Mutating a minibinder against a PilZ domain protein

The target is a PilZ domain-containing protein from Bacillaceae.

Target sequence: MADERRIEPFRYSFNEPLPGFYNKKLSPNISGPLQVKDISLNGLRFSCDENPDLSMKDEVLLSFIYHKETYSAEGRIIWISSDNRTMTCGVNVFMFPESLRNEIYRLGESLNKNKNFI

Starting binder sequence: GKLIEAFLKLSDADVVNLIWKIAEMVAAKLGNEEEAEKVLKNFKKKFFKAMEQDDREDFLEELKEAFLSYGDDEEEVEEELMKAIKEVLKAQ

A model of the two together, with the target as the first chain:
Amino acid sequence: MADERRIEPFRYSFNEPLPGFYNKKLSPNISGPLQVKDISLNGLRFSCDENPDLSMKDEVLLSFIYHKETYSAEGRIIWISSDNRTMTCGVNVFMFPESLRNEIYRLGESLNKNKNFI
Amino acid sequence: GKLIEAFLKLSDADVVNLIWKIAEMVAAKLGNEEEAEKVLKNFKKKFFKAMEQDDREDFLEELKEAFLSYGDDEEEVEEELMKAIKEVLKAQ
Repeated sequence: MADERRIEPFRYSFNEPLPGFYNKKLSPNISGPLQVKDISLNGLRFSCDENPDLSMKDEVLLSFIYHKETYSAEGRIIWISSDNRTMTCGVNVFMFPESLRNEIYRLGESLNKNKNFI
Repeated sequence: GKLIEAFLKLSDADVVNLIWKIAEMVAAKLGNEEEAEKVLKNFKKKFFKAMEQDDREDFLEELKEAFLSYGDDEEEVEEELMKAIKEVLKAQ
């Protein structure tokens, strides 16, 4: 198994989902608003209005705002759950920008410390 | 005015949904999906810039100017934008 200097990254759930937009990489006109629900170093989960043109294995470009900064991520949808005209998509992210990667890591350390004290 | 007060009360997620709603309204006026797509791309870019600079009033003014360029007078644009804001808030 992968034995990095760190074990598998945790998944941070945002108290307020992060607003942004998605589009399909190969069909950019297939796009819409999203909200990022949680994030890890390997992926993220977002919700959006139901879009039948989004499918498993689609490659997507994501843009979202966190702490007044815009971040972009590229990945592949690895699961979709639909409920009441809302889709929730899990994305395996190919690469995060280094600054976002560092922020995700910092969030994980902060969350673990809070759990250990309470 | 009433429009700017309502706009400044919107959350960031509400503003994102408003941009999408405005893009739909512009597409209906133009009857040209390709031009509407360009407008949406421009609004997205300006939204992200406004959020990074904490200047949502400038963004509202750009929305109004873009909407005016599609032929309605200022009063009609403000009524359409207020309607769109109310629809976004109702969808929550």

Every structure and binding effect here is a computed prediction, not a measurement.

Within the binder, changing asparagine 17 to arginine, lysine 44 to tyrosine and phenylalanine 48 to isoleucine lowers predicted affinity. In the parent sequence, Lys44 lies against the target's Phe21, while Phe48 spans its Phe21, Ser63, Ile65 and Thr70. Isoleucine may cover that patch poorly, but the variant cannot be placed reliably, so its contacts are unknown.

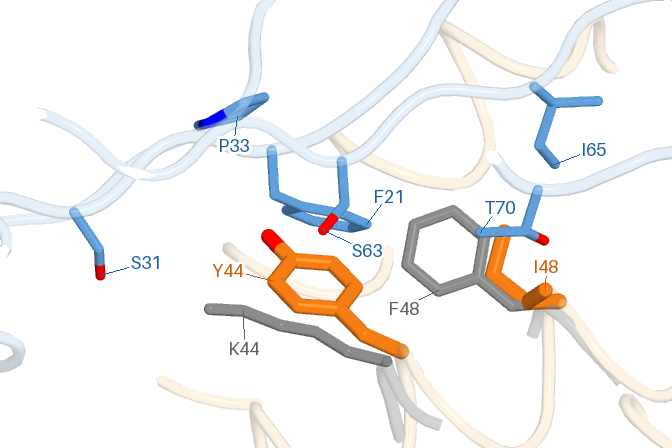
Phenylalanine 48 to isoleucine and lysine 44 to tyrosine, overlaid on the parent's pose near target Phe21 and Ile65, with old side chains gray, new ones orange and target residues blue. Throughout, dashed lines are the polar contacts of just the one model drawn; the text follows the consensus of the predictions, so the two can differ.

Aspartate 12 to glycine, alanine 13 to glutamate, valine 16 to lysine and phenylalanine 48 to glutamine together flag a possible loss of predicted affinity. No dependable pose emerges. Val16 sits against the target's nonpolar Phe21 and Pro33, probably an awkward place for a charge.

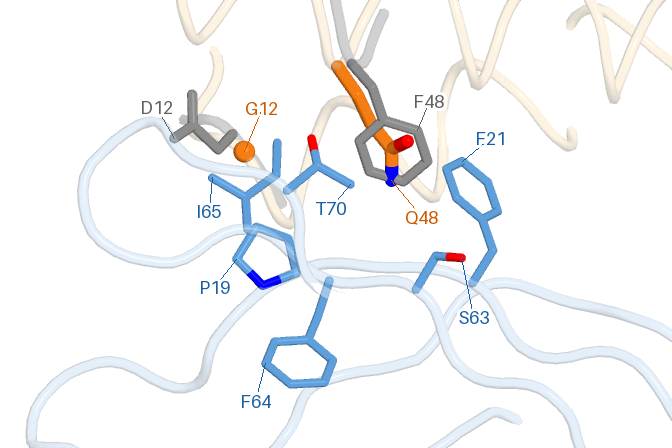
Phenylalanine 48 to glutamine and aspartate 12 to glycine, overlaid near target Pro19, Phe21 and Ile65.

With valine 16 to histidine, lysine 44 to proline, phenylalanine 48 to asparagine and glutamate 52 to arginine, the binder is expected to perform worse than the parent sequence. Its placement is uncertain. Proline could disrupt helix 3, and Glu52's hydrogen bond to target Thr70 may be lost.

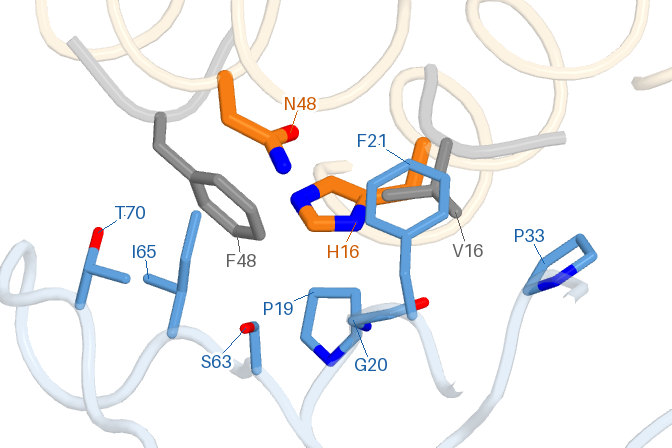
Valine 16 to histidine and phenylalanine 48 to asparagine, overlaid near target Phe21, Pro33 and Ile65.

Introducing valine 16 to alanine, tryptophan 20 to histidine and lysine 44 to glutamine greatly improves predicted binding. Ala16 and Gln44 stay against the target's Phe21, though position 16 lets go of Pro33. His20 keeps tryptophan's contacts with target Ser31, Gly32 and Pro33 and adds Phe21. Elsewhere, binder Ala13 reaches Gln35, Phe48 gains Phe64, and Phe47 trades Ile65 for Pro19. Smaller side chains may let the helices settle against the target's strands, though no single mutation can take the credit. This becomes the parent sequence.

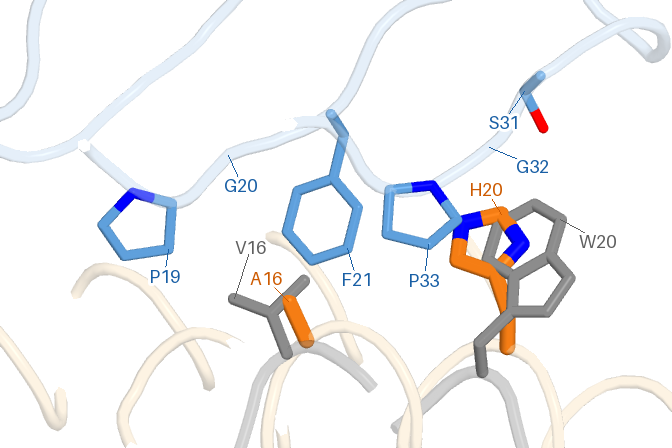
Tryptophan 20 to histidine and valine 16 to alanine, near target Phe21, Ser31 and Pro33.

Checked alone, lysine 41 to leucine raises predicted affinity. The lysine has no lasting target contact, and leucine only grazes target Asn23. Binder Glu37 and Leu40 gain contact with the target's Asn29, while Asp12 loses its hold on Pro19, so the benefit may be indirect. Leu41 is carried forward.

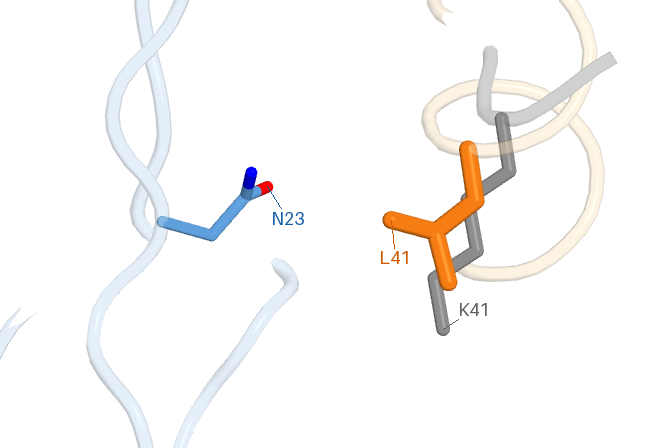
Lysine 41 to leucine, beside target Asn23.

Changing glutamate 33 to lysine, leucine 40 to lysine, glutamine 44 to methionine and phenylalanine 47 to asparagine sharply decreases predicted affinity. The model cannot settle on a pose. In the parent sequence, Gln44 now hydrogen-bonds to target Asn23, which methionine is poorly equipped to do. Asparagine also removes the ring lying against target Pro19 and Phe21.

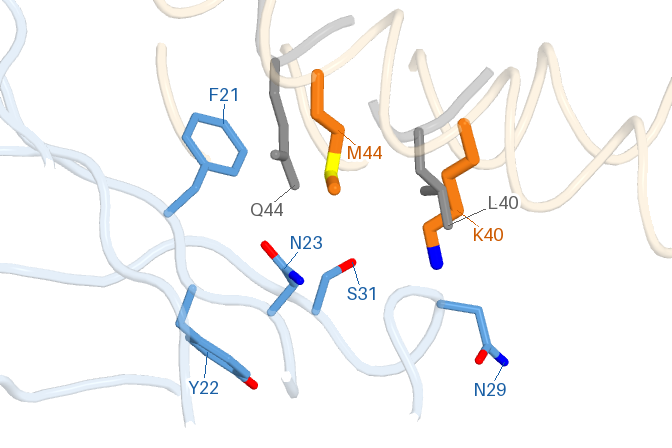
Glutamine 44 to methionine and leucine 40 to lysine, near target Phe21, Asn23 and Asn29.

Glutamate 37 to threonine, glutamine 44 to tyrosine, phenylalanine 48 to histidine and glutamate 52 to aspartate signal a large predicted loss. Without a trustworthy pose, only the old contacts offer clues. Shorter side chains at 37 and 52 may fall short of the target's Pro28 and Thr70, respectively, and histidine is more polar than the ring it replaces.

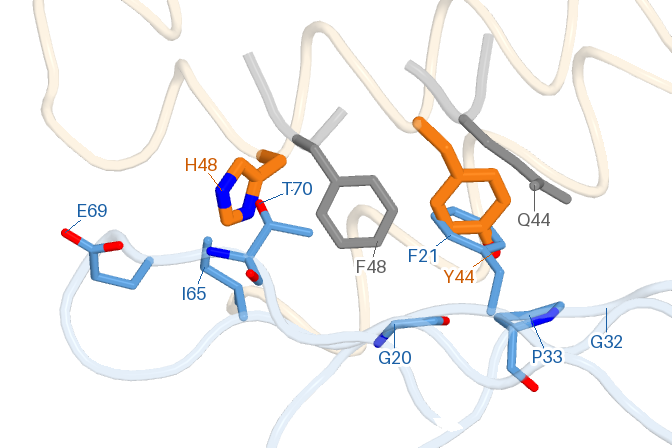
Phenylalanine 48 to histidine and glutamine 44 to tyrosine, overlaid near target Phe21, Ile65 and Thr70.

The form with asparagine 17 to lysine, isoleucine 22 to alanine and glutamate 33 to lysine is predicted to perform on a par with the parent sequence. Position 17 still rests on target Pro33, position 33 still skims Asn29, and position 22 stays clear of the target. Binder His20 gains contact with Ser31, but the mutations are not kept.

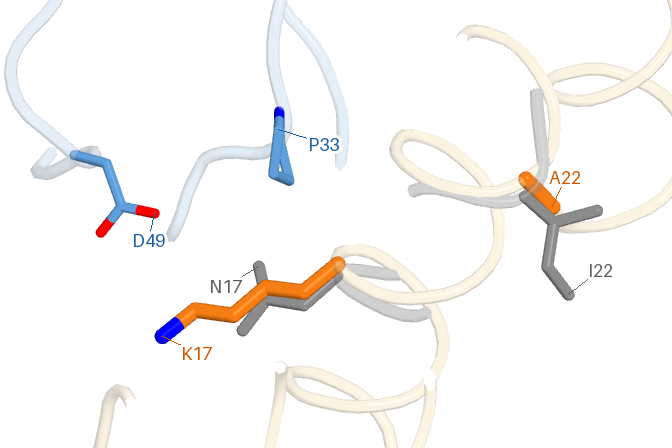
Asparagine 17 to lysine and isoleucine 22 to alanine, with target Pro33 and Asp49.

Introduced together, asparagine 17 to histidine, glutamine 44 to glutamate, phenylalanine 47 to isoleucine and phenylalanine 48 to arginine severely impair predicted binding. The complex is unresolved. Both rings contacting the target's Phe21 are gone, and charges at 44 and 48 could be costly to bury beside it.

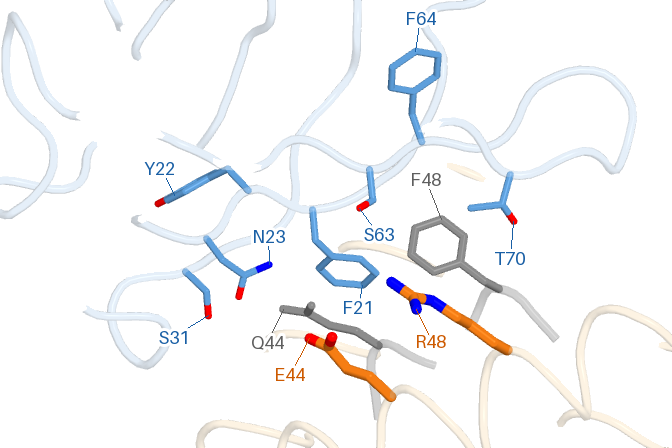
Phenylalanine 48 to arginine and glutamine 44 to glutamate, overlaid near target Phe21, Asn23 and Phe64.

For alanine 16 to arginine, glutamine 44 to valine, phenylalanine 47 to glutamate and glutamate 52 to lysine, computed affinity is far down. No reliable placement is found. Positions 16 and 47 both contact the target's Phe21 in the parent sequence, so charges there probably fit badly, and valine's side chain cannot hydrogen-bond to its Asn23.

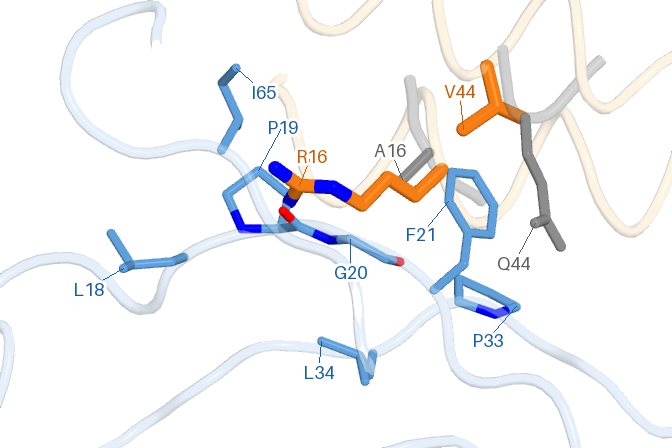
Alanine 16 to arginine and glutamine 44 to valine, overlaid near target Pro19, Phe21 and Pro33.

Within the binder, asparagine 17 to lysine, isoleucine 19 to alanine, lysine 86 to glutamate and valine 88 to isoleucine increase predicted affinity. Lys17 retains target Pro33, and His20 again gains Ser31. Ala19 gives up isoleucine's contact with target Phe21, while positions 86 and 88 stay off the interface. The contacts do not explain the gain, especially as Lys17 also appears in an earlier neutral variant. All four mutations enter the parent sequence.

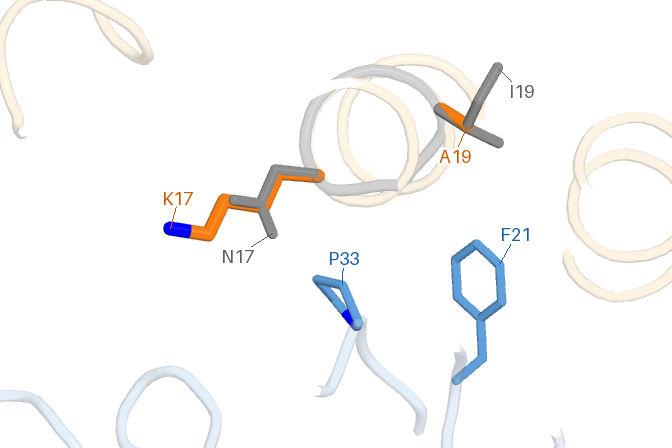
Asparagine 17 to lysine and isoleucine 19 to alanine, near target Phe21 and Pro33.

Asparagine 32 to serine, alanine 36 to glycine, leucine 41 to lysine and leucine 60 to phenylalanine register little change in predicted affinity. Positions 32 and 60 remain off the interface, and 36 still brushes target Asn29, which binder Glu33 now contacts. Restoring Lys41 loses the faint touch on target Asn23, suggesting that leucine is dispensable in this combination. The parent sequence stays.

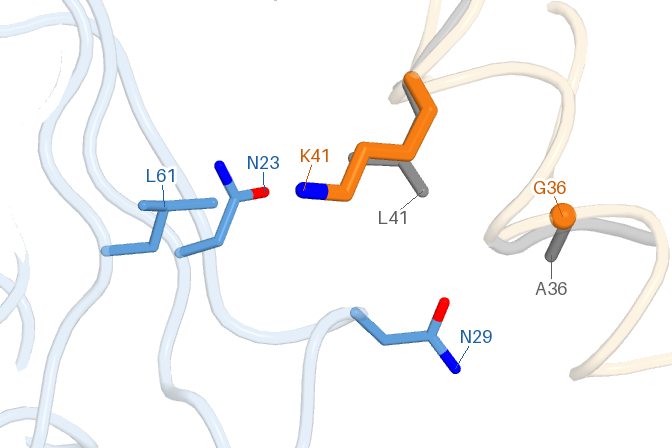
Leucine 41 to lysine and alanine 36 to glycine, with target Asn23, Asn29 and Leu61.

With alanine 13 to methionine, histidine 20 to tyrosine, glutamate 33 to histidine and phenylalanine 48 to isoleucine, the binder is expected to perform far worse. Its pose is undetermined. In the parent sequence, His20 hydrogen-bonds to the backbone of target Ser31, and Glu33 to Asn29. Both interactions are put at risk, along with Phe48's broad contact.

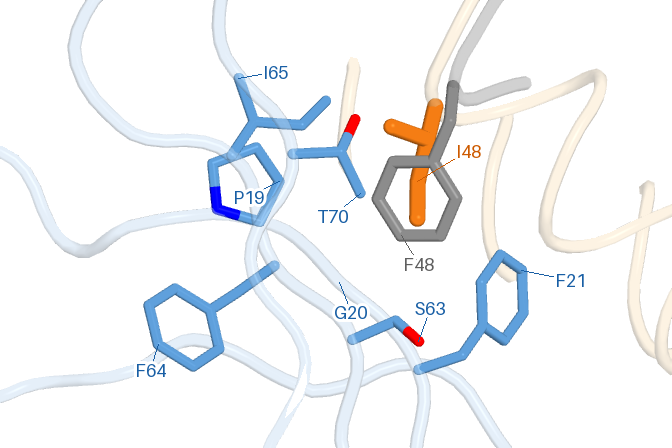
Phenylalanine 48 to isoleucine, near target Phe21, Phe64 and Ile65.

Introducing lysine 17 to tyrosine, alanine 36 to valine, glutamine 44 to methionine and phenylalanine 48 to tyrosine greatly weakens predicted binding. No convincing pose results. Tyrosine's extra hydroxyl may crowd the target patch around Phe64, but losing Gln44's hydrogen bond could matter as much.

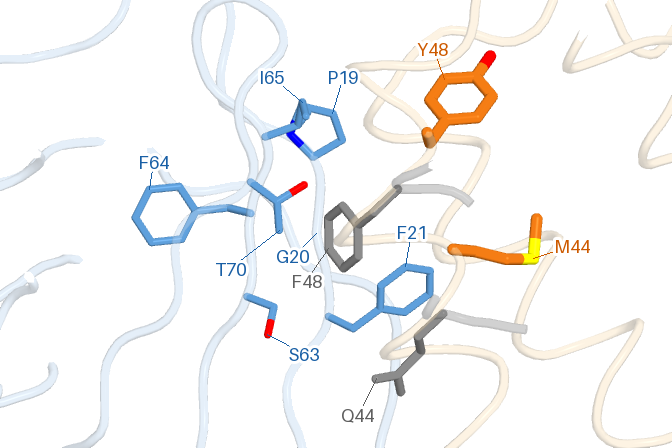
Phenylalanine 48 to tyrosine and glutamine 44 to methionine, overlaid near target Phe21, Phe64 and Ile65.

Glutamate 37 to asparagine, leucine 40 to tyrosine and phenylalanine 47 to leucine send computed affinity steeply down. Here the new contacts can be read. Asn37 still touches target Pro28 and hydrogen-bonds to Asn29, and Tyr40 stays against Asn29. Leu47 keeps target Phe21 but loses Pro19. Aromatic rings stack well on proline, so that loss may contribute, though it hardly explains so large a drop.

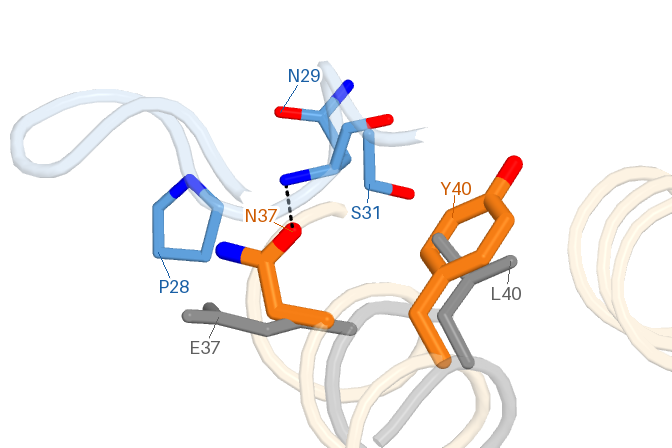
Glutamate 37 to asparagine and leucine 40 to tyrosine, near target Pro28, Asn29 and Ser31.

Changing serine 69 to aspartate leaves predicted affinity about the same. Neither residue, on binder helix 4, makes lasting contact with the target. The mutation is not kept.

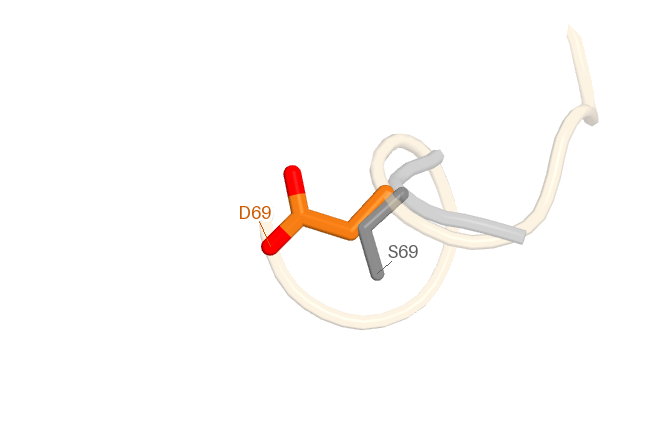
Serine 69 to aspartate, with no target residue close enough to draw.

Aspartate 12 to proline, leucine 41 to alanine, phenylalanine 47 to glutamine and glutamate 52 to aspartate flag a large predicted loss. The binder's position is uncertain. Asp12 and Leu41 only graze the target, so likelier causes are the missing Phe47 ring and an aspartate too short to copy Glu52's hydrogen bonds to target Thr70.

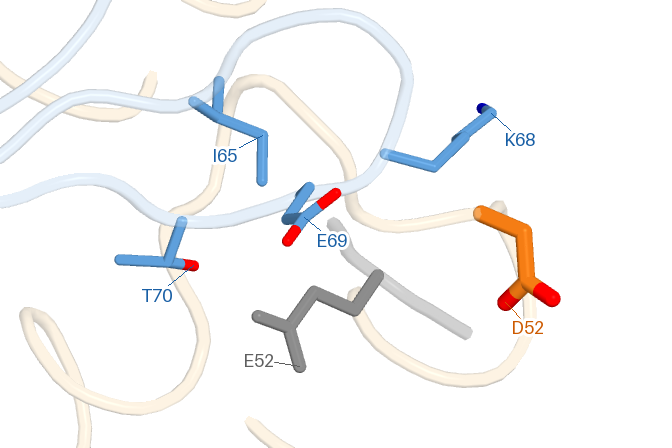
Glutamate 52 to aspartate, overlaid near target Ile65, Lys68 and Thr70.

The best design carries Ala16, Lys17, Ala19, His20, Leu41, Gln44, Glu86 and Ile88. It is predicted to bind far better than the start, with a confidently modelled interface.

Final binder sequence: GKLIEAFLKLSDADVAKLAHKIAEMVAAKLGNEEEAEKVLLNFQKKFFKAMEQDDREDFLEELKEAFLSYGDDEEEVEEELMKAIEEILKAQ

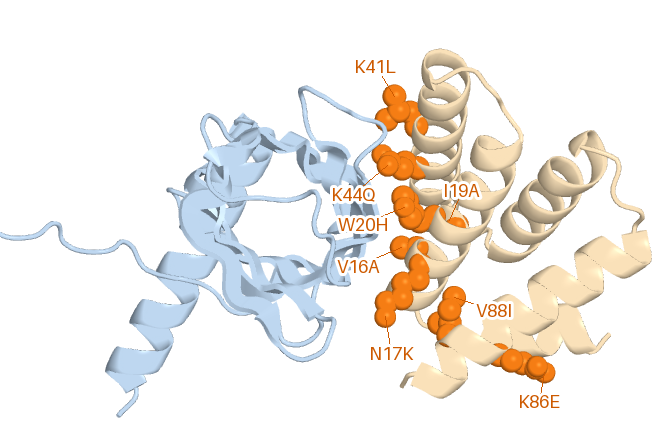
The final complex, with the target pale blue, the binder pale orange and side chains that differ from the start as orange spheres.

The predictions favor a binder that covers the target's Pro19, Phe21, Phe64 and Ile65 with nonpolar side chains: phenylalanines at 47 and 48, a small alanine at 16, and Met51 against Ile65. Around these, they favor polar partners, with His20 bonding to the backbone of target Ser31, Gln44 to Asn23, Glu33 and Glu37 to Asn29, and Glu52 to Thr70. Binder Asp54 adds a salt bridge to target Lys68, although neither it nor Met51 is ever mutated.

The predictions disfavor charges at 16, 47 and 48, and replacing either phenylalanine, Gln44 or Glu52. Those mutations always come in groups, so their individual costs remain inferences. Position 17 accepts asparagine or lysine, and off-interface positions such as 22, 60 and 69 appear tolerant.